# Minibinder mutations against a Bacteroidota epimerase/dehydratase

The target was an NAD-dependent epimerase/dehydratase family protein from Bacteroidota.

Target sequence: MKILLTGATGYIGKRLLPVLVSQGHQVVCSVRDKARFDISGFYSAQVSVVEVNFLEEDSLENIPEDIEVAYYLIHSMSTSVSDFESLELISAENFRDCINRTSARQVIYLSGIINEDKLSRHLSSRKAVELTLSEGSYHLTTLRAGIIVGSGSASFEIIRDLVEKLPVMVAPRWLNTRTQPIAISNVVEFLIGVLSNPPTFDKSFDIGGPDILTYRDMLLQFAKIRKLRRAIWVIPVMTPKLSSYWLYFITSTSYRLAVNLVNSMKVEVVCEENDLKDLLQIELLSYKEAVELASERISK

Starting binder: DEEEEEYRRIYSKIRRFMERAIKYVESSGKPLSDDQEEMIRYYEKYKETGDYDDLLMALFFFNRDSDSEEFLRSQ

Here is the predicted structure of the unmutated complex.
Amino acid sequence: MKILLTGATGYIGKRLLPVLVSQGHQVVCSVRDKARFDISGFYSAQVSVVEVNFLEEDSLENIPEDIEVAYYLIHSMSTSVSDFESLELISAENFRDCINRTSARQVIYLSGIINEDKLSRHLSSRKAVELTLSEGSYHLTTLRAGIIVGSGSASFEIIRDLVEKLPVMVAPRWLNTRTQPIAISNVVEFLIGVLSNPPTFDKSFDIGGPDILTYRDMLLQFAKIRKLRRAIWVIPVMTPKLSSYWLYFITSTSYRLAVNLVNSMKVEVVCEENDLKDLLQIELLSYKEAVELASERISK
Amino acid sequence: DEEEEEYRRIYSKIRRFMERAIKYVESSGKPLSDDQEEMIRYYEKYKETGDYDDLLMALFFFNRDSDSEEFLRSQ
């Protein structure tokens, strides 16, 4: 098949591309800057690159009209709520209108899990993006993932930094927030499994690993795997005393990533039950297995 | 109530942890590192003030101290 891969330079796109190629597909990678994207490891007949900015409608002419499926893996890394909402909607609208002009029969969208009880403006804008994409002439398949565990993922790197830098942590209640972490290899399997799969057309699926864990559980299990003795105490309320402690942590790590992680920890990310893993015959890795694999790659 | 009791219980655990850590450092016979000096200074300040902020600052300097991994392994 001829497949459009957006977000090809991103964490997910880089891992999806080789698998699509190995299955014999022709992949058109849309990137913001061709000079920053290296495809030298692929046959030129299988992988091509187009320079596209989905915020700039004129650049969309670079997308071939004969694509059969498109992956939408784009999301804004903006630090403000209003910037995030604006940029995601504009990008989604332009993508939809562009793909409507192609022969594509399916769009596959990777999004975040939506918790209706804690729906924020960020989660509302992701729902709006999903609705916008659903308006196209193609079938939309939506996968909603929470915490992705793998070498190089932002969430995994912050977990590693916390455990490796803080022998003892005192943290507010949001460390007791539940999540359902999923291995990056399983995310790729889901993205491949829904490709041209009619039972997944026009449906949304939460994807997560087999374990429901608090962030506290994830930190302590990571510590155990790394053979580090760690203690974590969770205080029910954020106080000036606790805020002072966390200020020192934030300034010692990537500030922007740490702030984003803390904000995401305030919202529960647990999958709504569905049968997708069974439909696709996917065996989920436990959190421990995912961390062990990610840790092997770090040491190498 | 339950939250207030849990709060006190957690800070009591932190206080007892800091006392063990300071005893370990003082019993080593080695000169104190800068981080160990700050850890002890903030813990003594906490004993005077009763302010949990000072206790948490002592813990912050414990975390910075390179000998803290050895202490944790000994526990």
């Amino acid at each position: 098949m001829k497949i459009l891969l957006t977000g090809a330079t991103g964490y997910i796109g880089k891992r999806l591309l080789p698998v699509l190629v190995s299955q014999g597909h022709q992949v058109v990678c849309s990137v913001r800057d061709k000079a920053r994207f290296d495809i030298s490891g692929f046959y030129s007949a299988q992988v091509s690159v187009v320079e596209v900015n989905f915020l700039e409608e004129d650049s969309l002419e670079n997308i071939p009209e004969d694509i059969e499926v498109a992956y939408y893996l784009i999301h804004s890394m903006s630090t403000s709520v209003s910037d995030f909402e604006s940029l995601e909607l504009i990008s989604a609208e332009n993508f939809r209108d562009c793909i409507n002009r192609t022969s594509a029969r399916q769009v596959i969208y990777l999004s975040g899990i939506i918790n209706e009880d804690k729906l924020s403006r960020h989660l509302s804008s992701r729902k709006a993006v999903e609705l916008t994409l659903s308006e196209g002439s193609y079938h939309l398949t939506t996968l909603r993932a929470g915490i992705i565990v793998g070498s190089g993922s932002a969430s995994f790197e912050i977990i590693r930094d916390l455990v490796e830098k803080l022998p003892v942590m005192v943290a507010p209640r949001w460390l007791n927030t539940r999540t359902q972490p999923i291995a990056i290899s399983n995310v790729v399997e889901f993205l491949i499994g829904v490709l041209s799969n009619p039972p997944t057309f026009d449906k949304s699926f939460d994807i997560g690993g087999p374990d429901i864990l608090t962030y506290r559980d994830m930190l302590l299990q990571f510590a155990k795997i790394r053979k580090l003795r760690r203690a974590i105490w969770v205080i029910p309320v954020m106080t000036p005393k606790l805020s002072s402690y966390w200020l020192y942590f934030i300034t010692s790590t990537s500030y922007r990533l740490a702030v984003n992680l803390v904000n995401s920890m305030k919202v529960e990310v647990v999958c709504e039950e569905n049968d997708l893993k069974d439909l696709l015959q996917i065996e989920l890795l436990s959190y421990k297995e995912a961390v062990e694999l990610a840790s092997e790659r770090i040491s190498k | 109530d339950e939250e207030e009791e849990e709060y006190r219980r957690i800070y009591s655990k932190i206080r007892r942890f800091m006392e063990r850590a300071i005893k370990y450092v003082e019993s080593s016979g080695k000169p104190l590192s800068d981080d160990q000096e700050e850890m002890i200074r903030y813990y003594e300040k906490y004993k005077e003030t009763g302010d949990y902020d000072d206790l948490l600052m002592a813990l912050f300097f414990f975390n910075r101290d390179s000998d803290s991994e050895e202490f944790l392994r000994s526990q």

All structures and binding outcomes here were predicted by computer, and none was measured.

## 1. E69L

Predicted affinity fell with E69L. In the starting design, the first baseline, Glu69 on the binder's fourth helix formed a salt bridge with target Arg230. Leucine has no charge to offer that arginine, a likely cause of the drop, though the variant could not be placed reliably on the target.

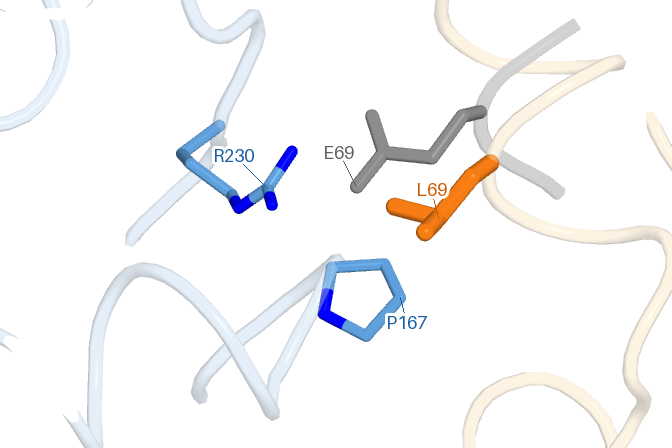
E69L near target Pro167 and Arg230, with the old side chain gray, the new one orange and target residues blue. Throughout, dashed lines are the polar contacts of just the one model drawn; some don't hold up in repeat predictions, and the text doesn't count them.

## 2. N63W

N63W lowered predicted affinity sharply. Asn63, on the third helix, had nestled against target Leu166, Pro167 and Val168, hydrogen bonding to the Val168 backbone and to Tyr245. A bulky indole probably could not reproduce that close polar fit, but the modelled pose was too uncertain to tell.

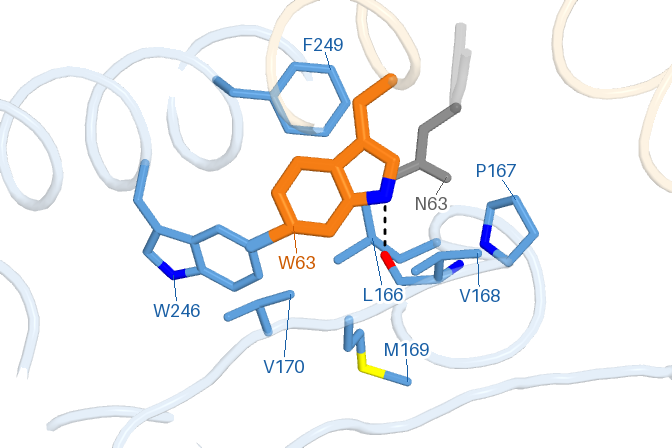
N63W with target Leu166 through Val170, Trp246 and Phe249.

## 3. I14F, L72R

Together, I14F and L72R reduced predicted affinity. First-helix Ile14 had rested on target Trp233, and fourth-helix Leu72 on target Pro167 and Arg229. An arginine beside Arg229 could be repelled, or the larger ring could crowd Trp233. With no dependable pose, both remained guesses.

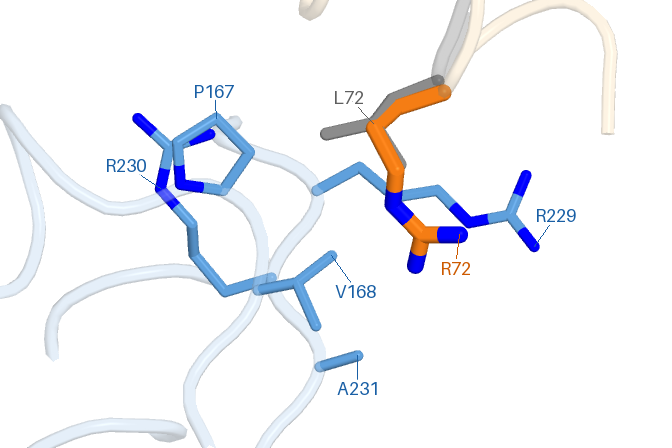
L72R beside target Pro167, Val168, Arg229 and Arg230.

## 4. F17H, D53N, F60L

Predicted affinity held about level with F17H, D53N and F60L, and the baseline stayed. His17 kept target Trp233 but lost Val168, while Asn53 touched target Lys241 as the aspartate had. Leu60 retained target Tyr245 and added Tyr248. Gains and losses may have cancelled.

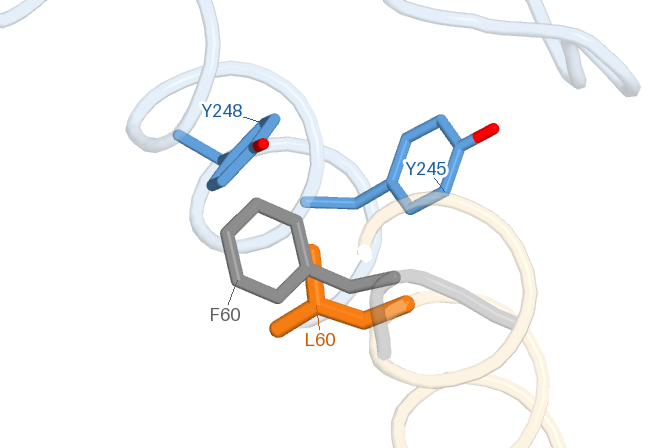
F60L against target Tyr245 and Tyr248.

## 5. F60M

F60M left predicted affinity essentially unchanged and was not kept. This third-helix side chain switched from target Tyr245 to Phe249, suggesting that the target's aromatic patch did not require a ring opposite it.

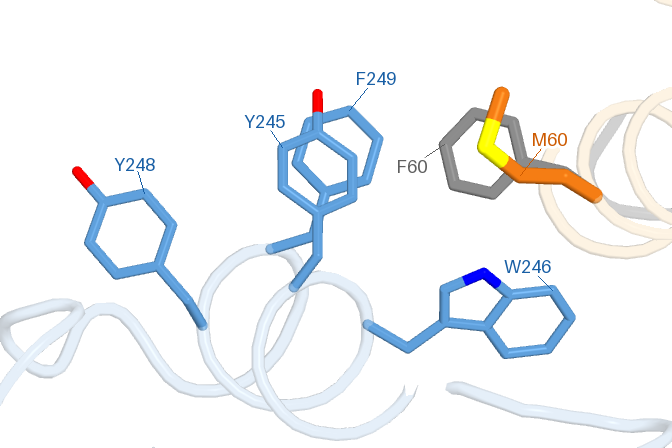
F60M among target Tyr245, Trp246, Tyr248 and Phe249.

## 6. L72M

Predicted affinity rose sharply with L72M, which became the baseline. Methionine kept leucine's contacts with target Pro167 and Arg229 and also reached Val168 and Arg230. Its longer, unbranched chain probably fitted better between these target segments, where even the arginines offer hydrocarbon stems for packing.

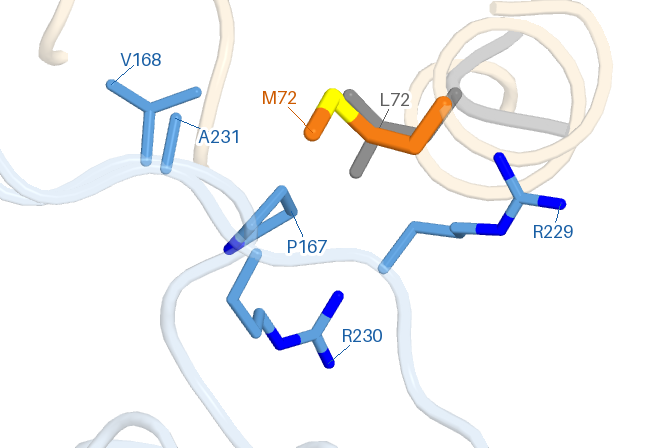
L72M with target Pro167, Val168, Arg229 and Arg230.

## 7. F60H, F62Y, R64K

Combining F60H, F62Y and R64K on the third helix brought predicted affinity down. His60 traded target Tyr245 for Phe249 while keeping Tyr248. Tyr62 only grazed target Pro167 and Val168, whereas phenylalanine had sat firmly on Val168, and Lys64 lost arginine's faint touch on Tyr248. Binder Asn63 also lost its hydrogen bond to target Tyr245. Looser packing at Val168 was a plausible cause, but no mutation was isolated.

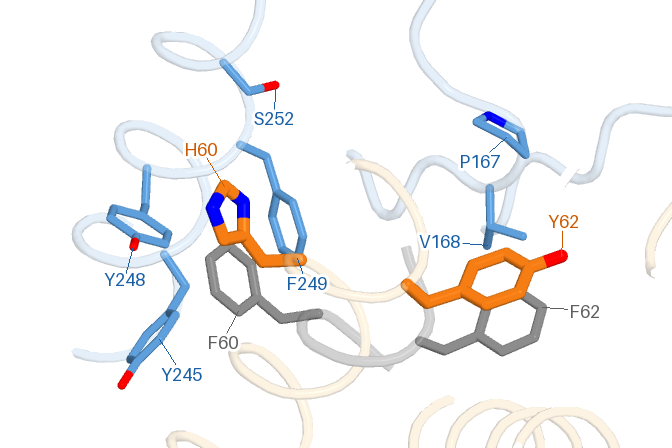
F60H and F62Y near target Pro167, Val168, Tyr245, Tyr248 and Phe249.

## 8. K47L, M57L, M72L

Predicted affinity dropped steeply with K47L, M57L and M72L. Second-helix position 47 had no lasting target contact in either form, and third-helix position 57 moved from target Lys241 to Leu242 and Tyr245. Leu72 held only target Pro167, giving up Val168, Arg229 and Arg230. Given variant 6, that reversal probably explained much of the fall.

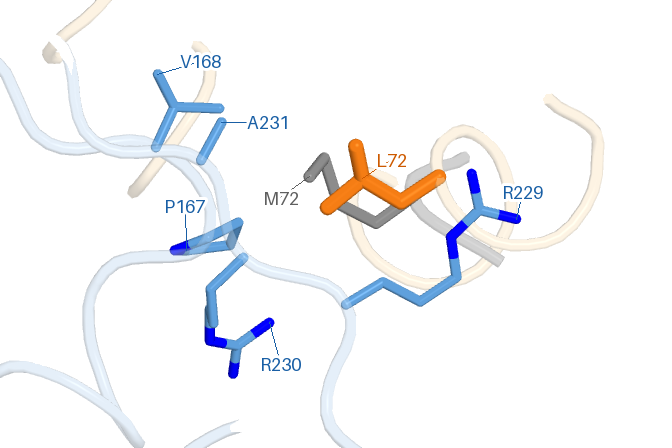
M72L beside target Pro167, Val168, Arg229 and Arg230.

## 9. K13E, L56F

K13E with L56F raised predicted affinity, and both were carried forward. On the first helix, Lys13 had only brushed target Trp233, whereas Glu13 hydrogen bonded to it, presumably through the indole NH. On the third, Phe56 kept leucine's contact with target Val170 and extended to the nonpolar Ile235 and Leu242. Either mutation could have supplied the gain.

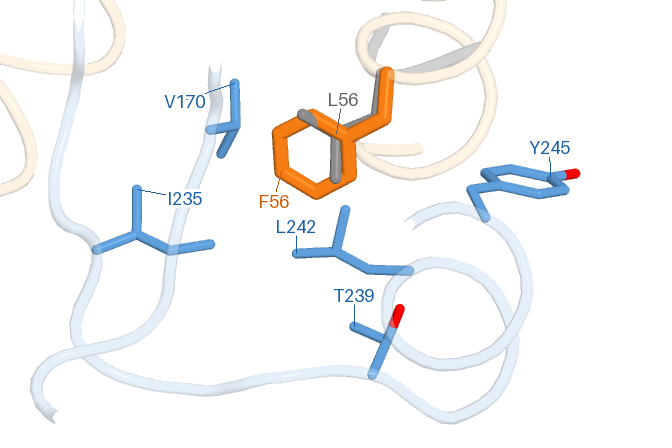
L56F amid target Val170, Ile235 and Leu242.

## 10. I10S, F17Y, N63T

Predicted affinity declined with I10S, F17Y and N63T. Ser10 stayed on target Trp233 and added a hydrogen bond to the Val234 backbone, while Tyr17 kept phenylalanine's partners. Thr63 touched target Val168, Trp246 and Phe249, but lost Leu166, Pro167 and the Val168 backbone bond. The shorter threonine may have been unable to reach that backbone, though the other mutations could also have contributed.

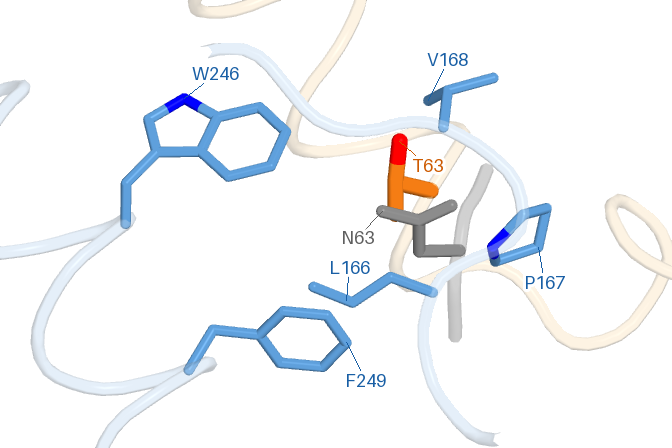
N63T with target Leu166, Pro167, Val168, Trp246 and Phe249.

## 11. N63Q, R64Q, E69K

A large fall in predicted affinity followed N63Q, R64Q and E69K. Gln63 preserved asparagine's packing and backbone bond, and position 64 remained marginal. Lys69 touched target Pro167 and bonded to the Glu164 backbone, but replaced the Arg230 salt bridge with neighbouring positive charges. That reversal seemed the likeliest cause, consistent with variant 1.

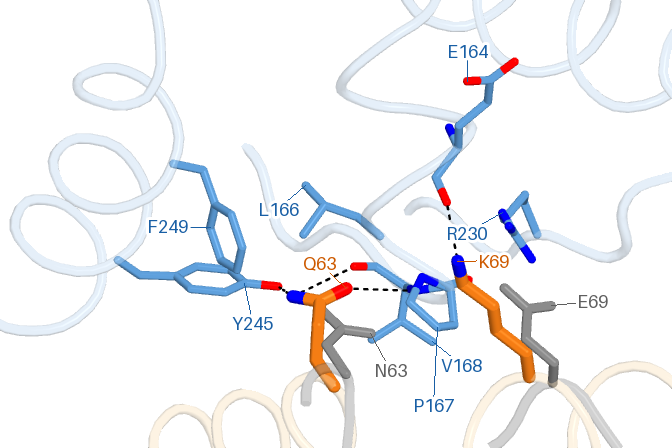
N63Q and E69K near target Glu164, Leu166, Pro167, Val168 and Arg230.

## 12. Y11F, I14V, F56L

Y11F, I14V and F56L made little difference to predicted affinity, so the baseline stood. Phe11 only skimmed target Val170 and Ile235, while Val14 stayed on Trp233. Leu56 kept target Val170 and Leu242 but lost Ile235, which binder Ile10 picked up. The ring at position 56 thus appeared dispensable in this combination.

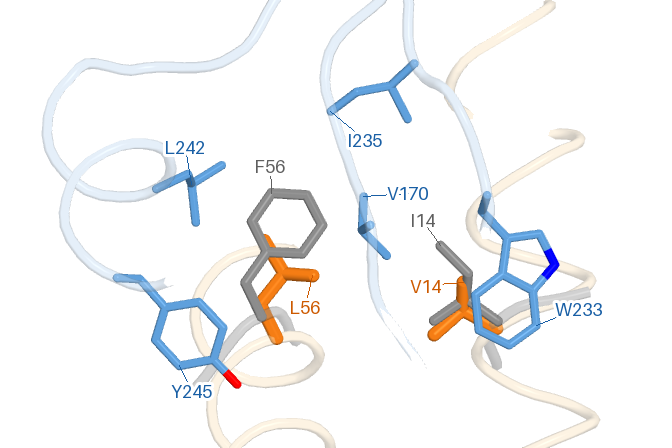
F56L and I14V with target Val170, Trp233, Ile235 and Leu242.

## 13. Y7M, D53S, F60H

Predicted affinity climbed with Y7M, D53S and F60H, giving a new baseline. First-helix Met7 kept tyrosine's contacts with target Ile235 and Pro236 and added Val237, perhaps because a flexible chain followed this nonpolar stretch better. Ser53 left target Thr239 and Lys241 for Tyr245, and binder Asp51 formed a salt bridge with Lys241. His60 moved from target Tyr248 to Phe249. No mutation could be credited alone, and F60H had also featured in the decline of variant 7.

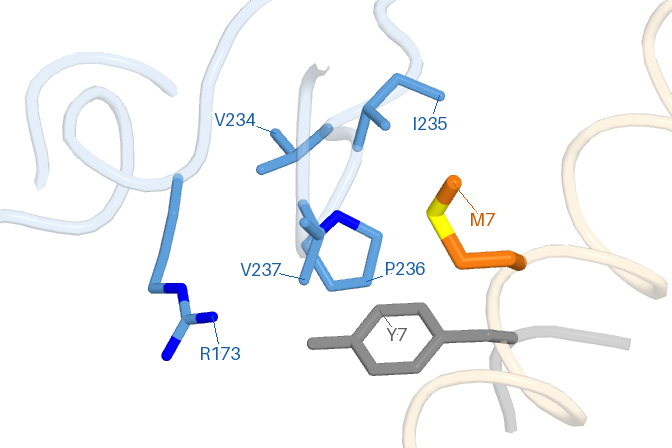
Y7M alongside target Ile235, Pro236 and Val237.

## 14. I14V, D54E

With I14V and D54E, predicted affinity scarcely moved, and neither was adopted. Valine still lay against target Trp233, and neither acid at third-helix position 54 engaged the target consistently.

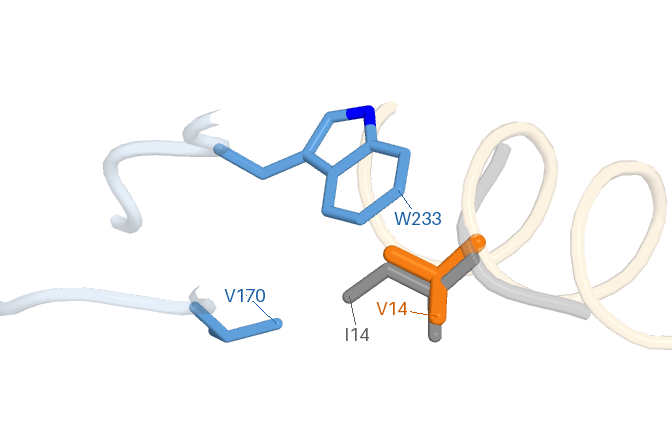
I14V near target Val170 and Trp233.

## 15. I14V

I14V alone also left predicted affinity about where it was, and the baseline kept Ile14. Both branched side chains met target Trp233, so isoleucine's extra carbon apparently added little.

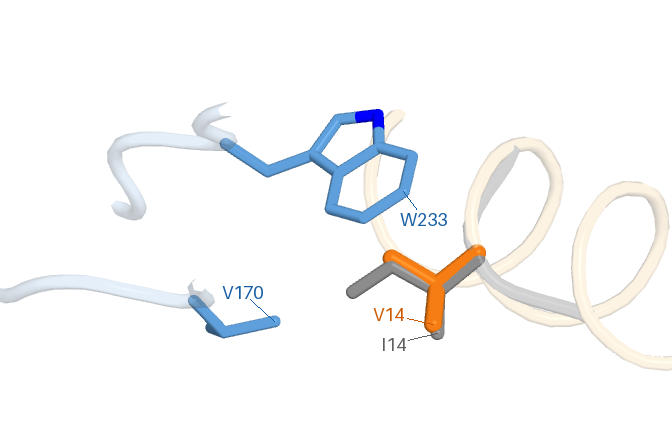
I14V with target Trp233 and Val170.

## 16. F17T

F17T caused predicted affinity to fall. Phe17 had spanned target Val168 and Trp233, while threonine reached only Trp233, and binder Ser53 and Met57 lost contact with target Tyr245. Histidine had also lost Val168 in variant 4 without a net cost, so threonine's small size, or compensation in that earlier variant, may have made the difference.

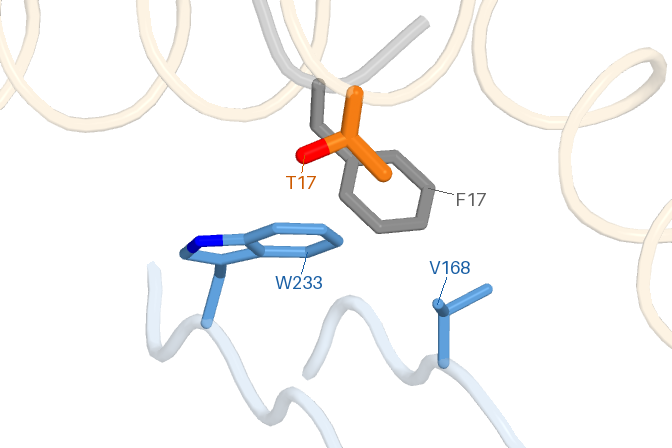
F17T opposite target Val168 and Trp233.

## What the predictions favor

The best design was variant 13, carrying Y7M, K13E, D53S, L56F, F60H and L72M. Its predicted affinity was far above that of the start, and its interface was modelled with confidence.

Final binder: DEEEEEMRRIYSEIRRFMERAIKYVESSGKPLSDDQEEMIRYYEKYKETGDYSDLFMALHFFNRDSDSEEFMRSQ

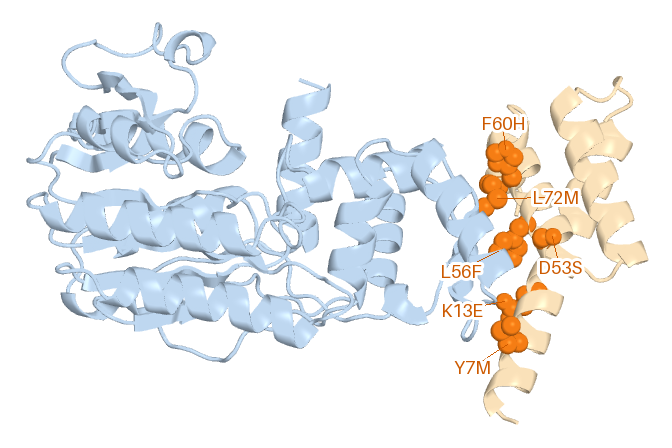
The final complex, with the target pale blue, the binder pale orange and side chains that differ from the start as orange spheres.

The predictions most clearly favored methionine at binder position 72, between target Pro167–Val168 and Arg229–Arg230, and glutamate at 69, paired with Arg230. Binder Asn63 supplied a hydrogen bond to the target's Val168 backbone. Glutamine could make it too, but appeared only in a variant whose predicted affinity fell.

Around these, the models favored nonpolar coverage: binder Phe17 and Phe62 on target Val168, Ile10 and either Ile14 or Val14 on Trp233, and phenylalanine or leucine at 56 on Val170 and Leu242. Binder Met7 along target Ile235–Val237 and Glu13 bonded to Trp233 were promising, though neither was tested alone. Binder position 60 accepted varied side chains against the target's aromatic patch.

The choices to avoid, by these predictions, were leucine at 72, an uncharged hydrocarbon at 69, tryptophan at 63 and threonine at 17. Evidence from combined mutations also argued against threonine at 63 and positive charge facing target Arg229 or Arg230.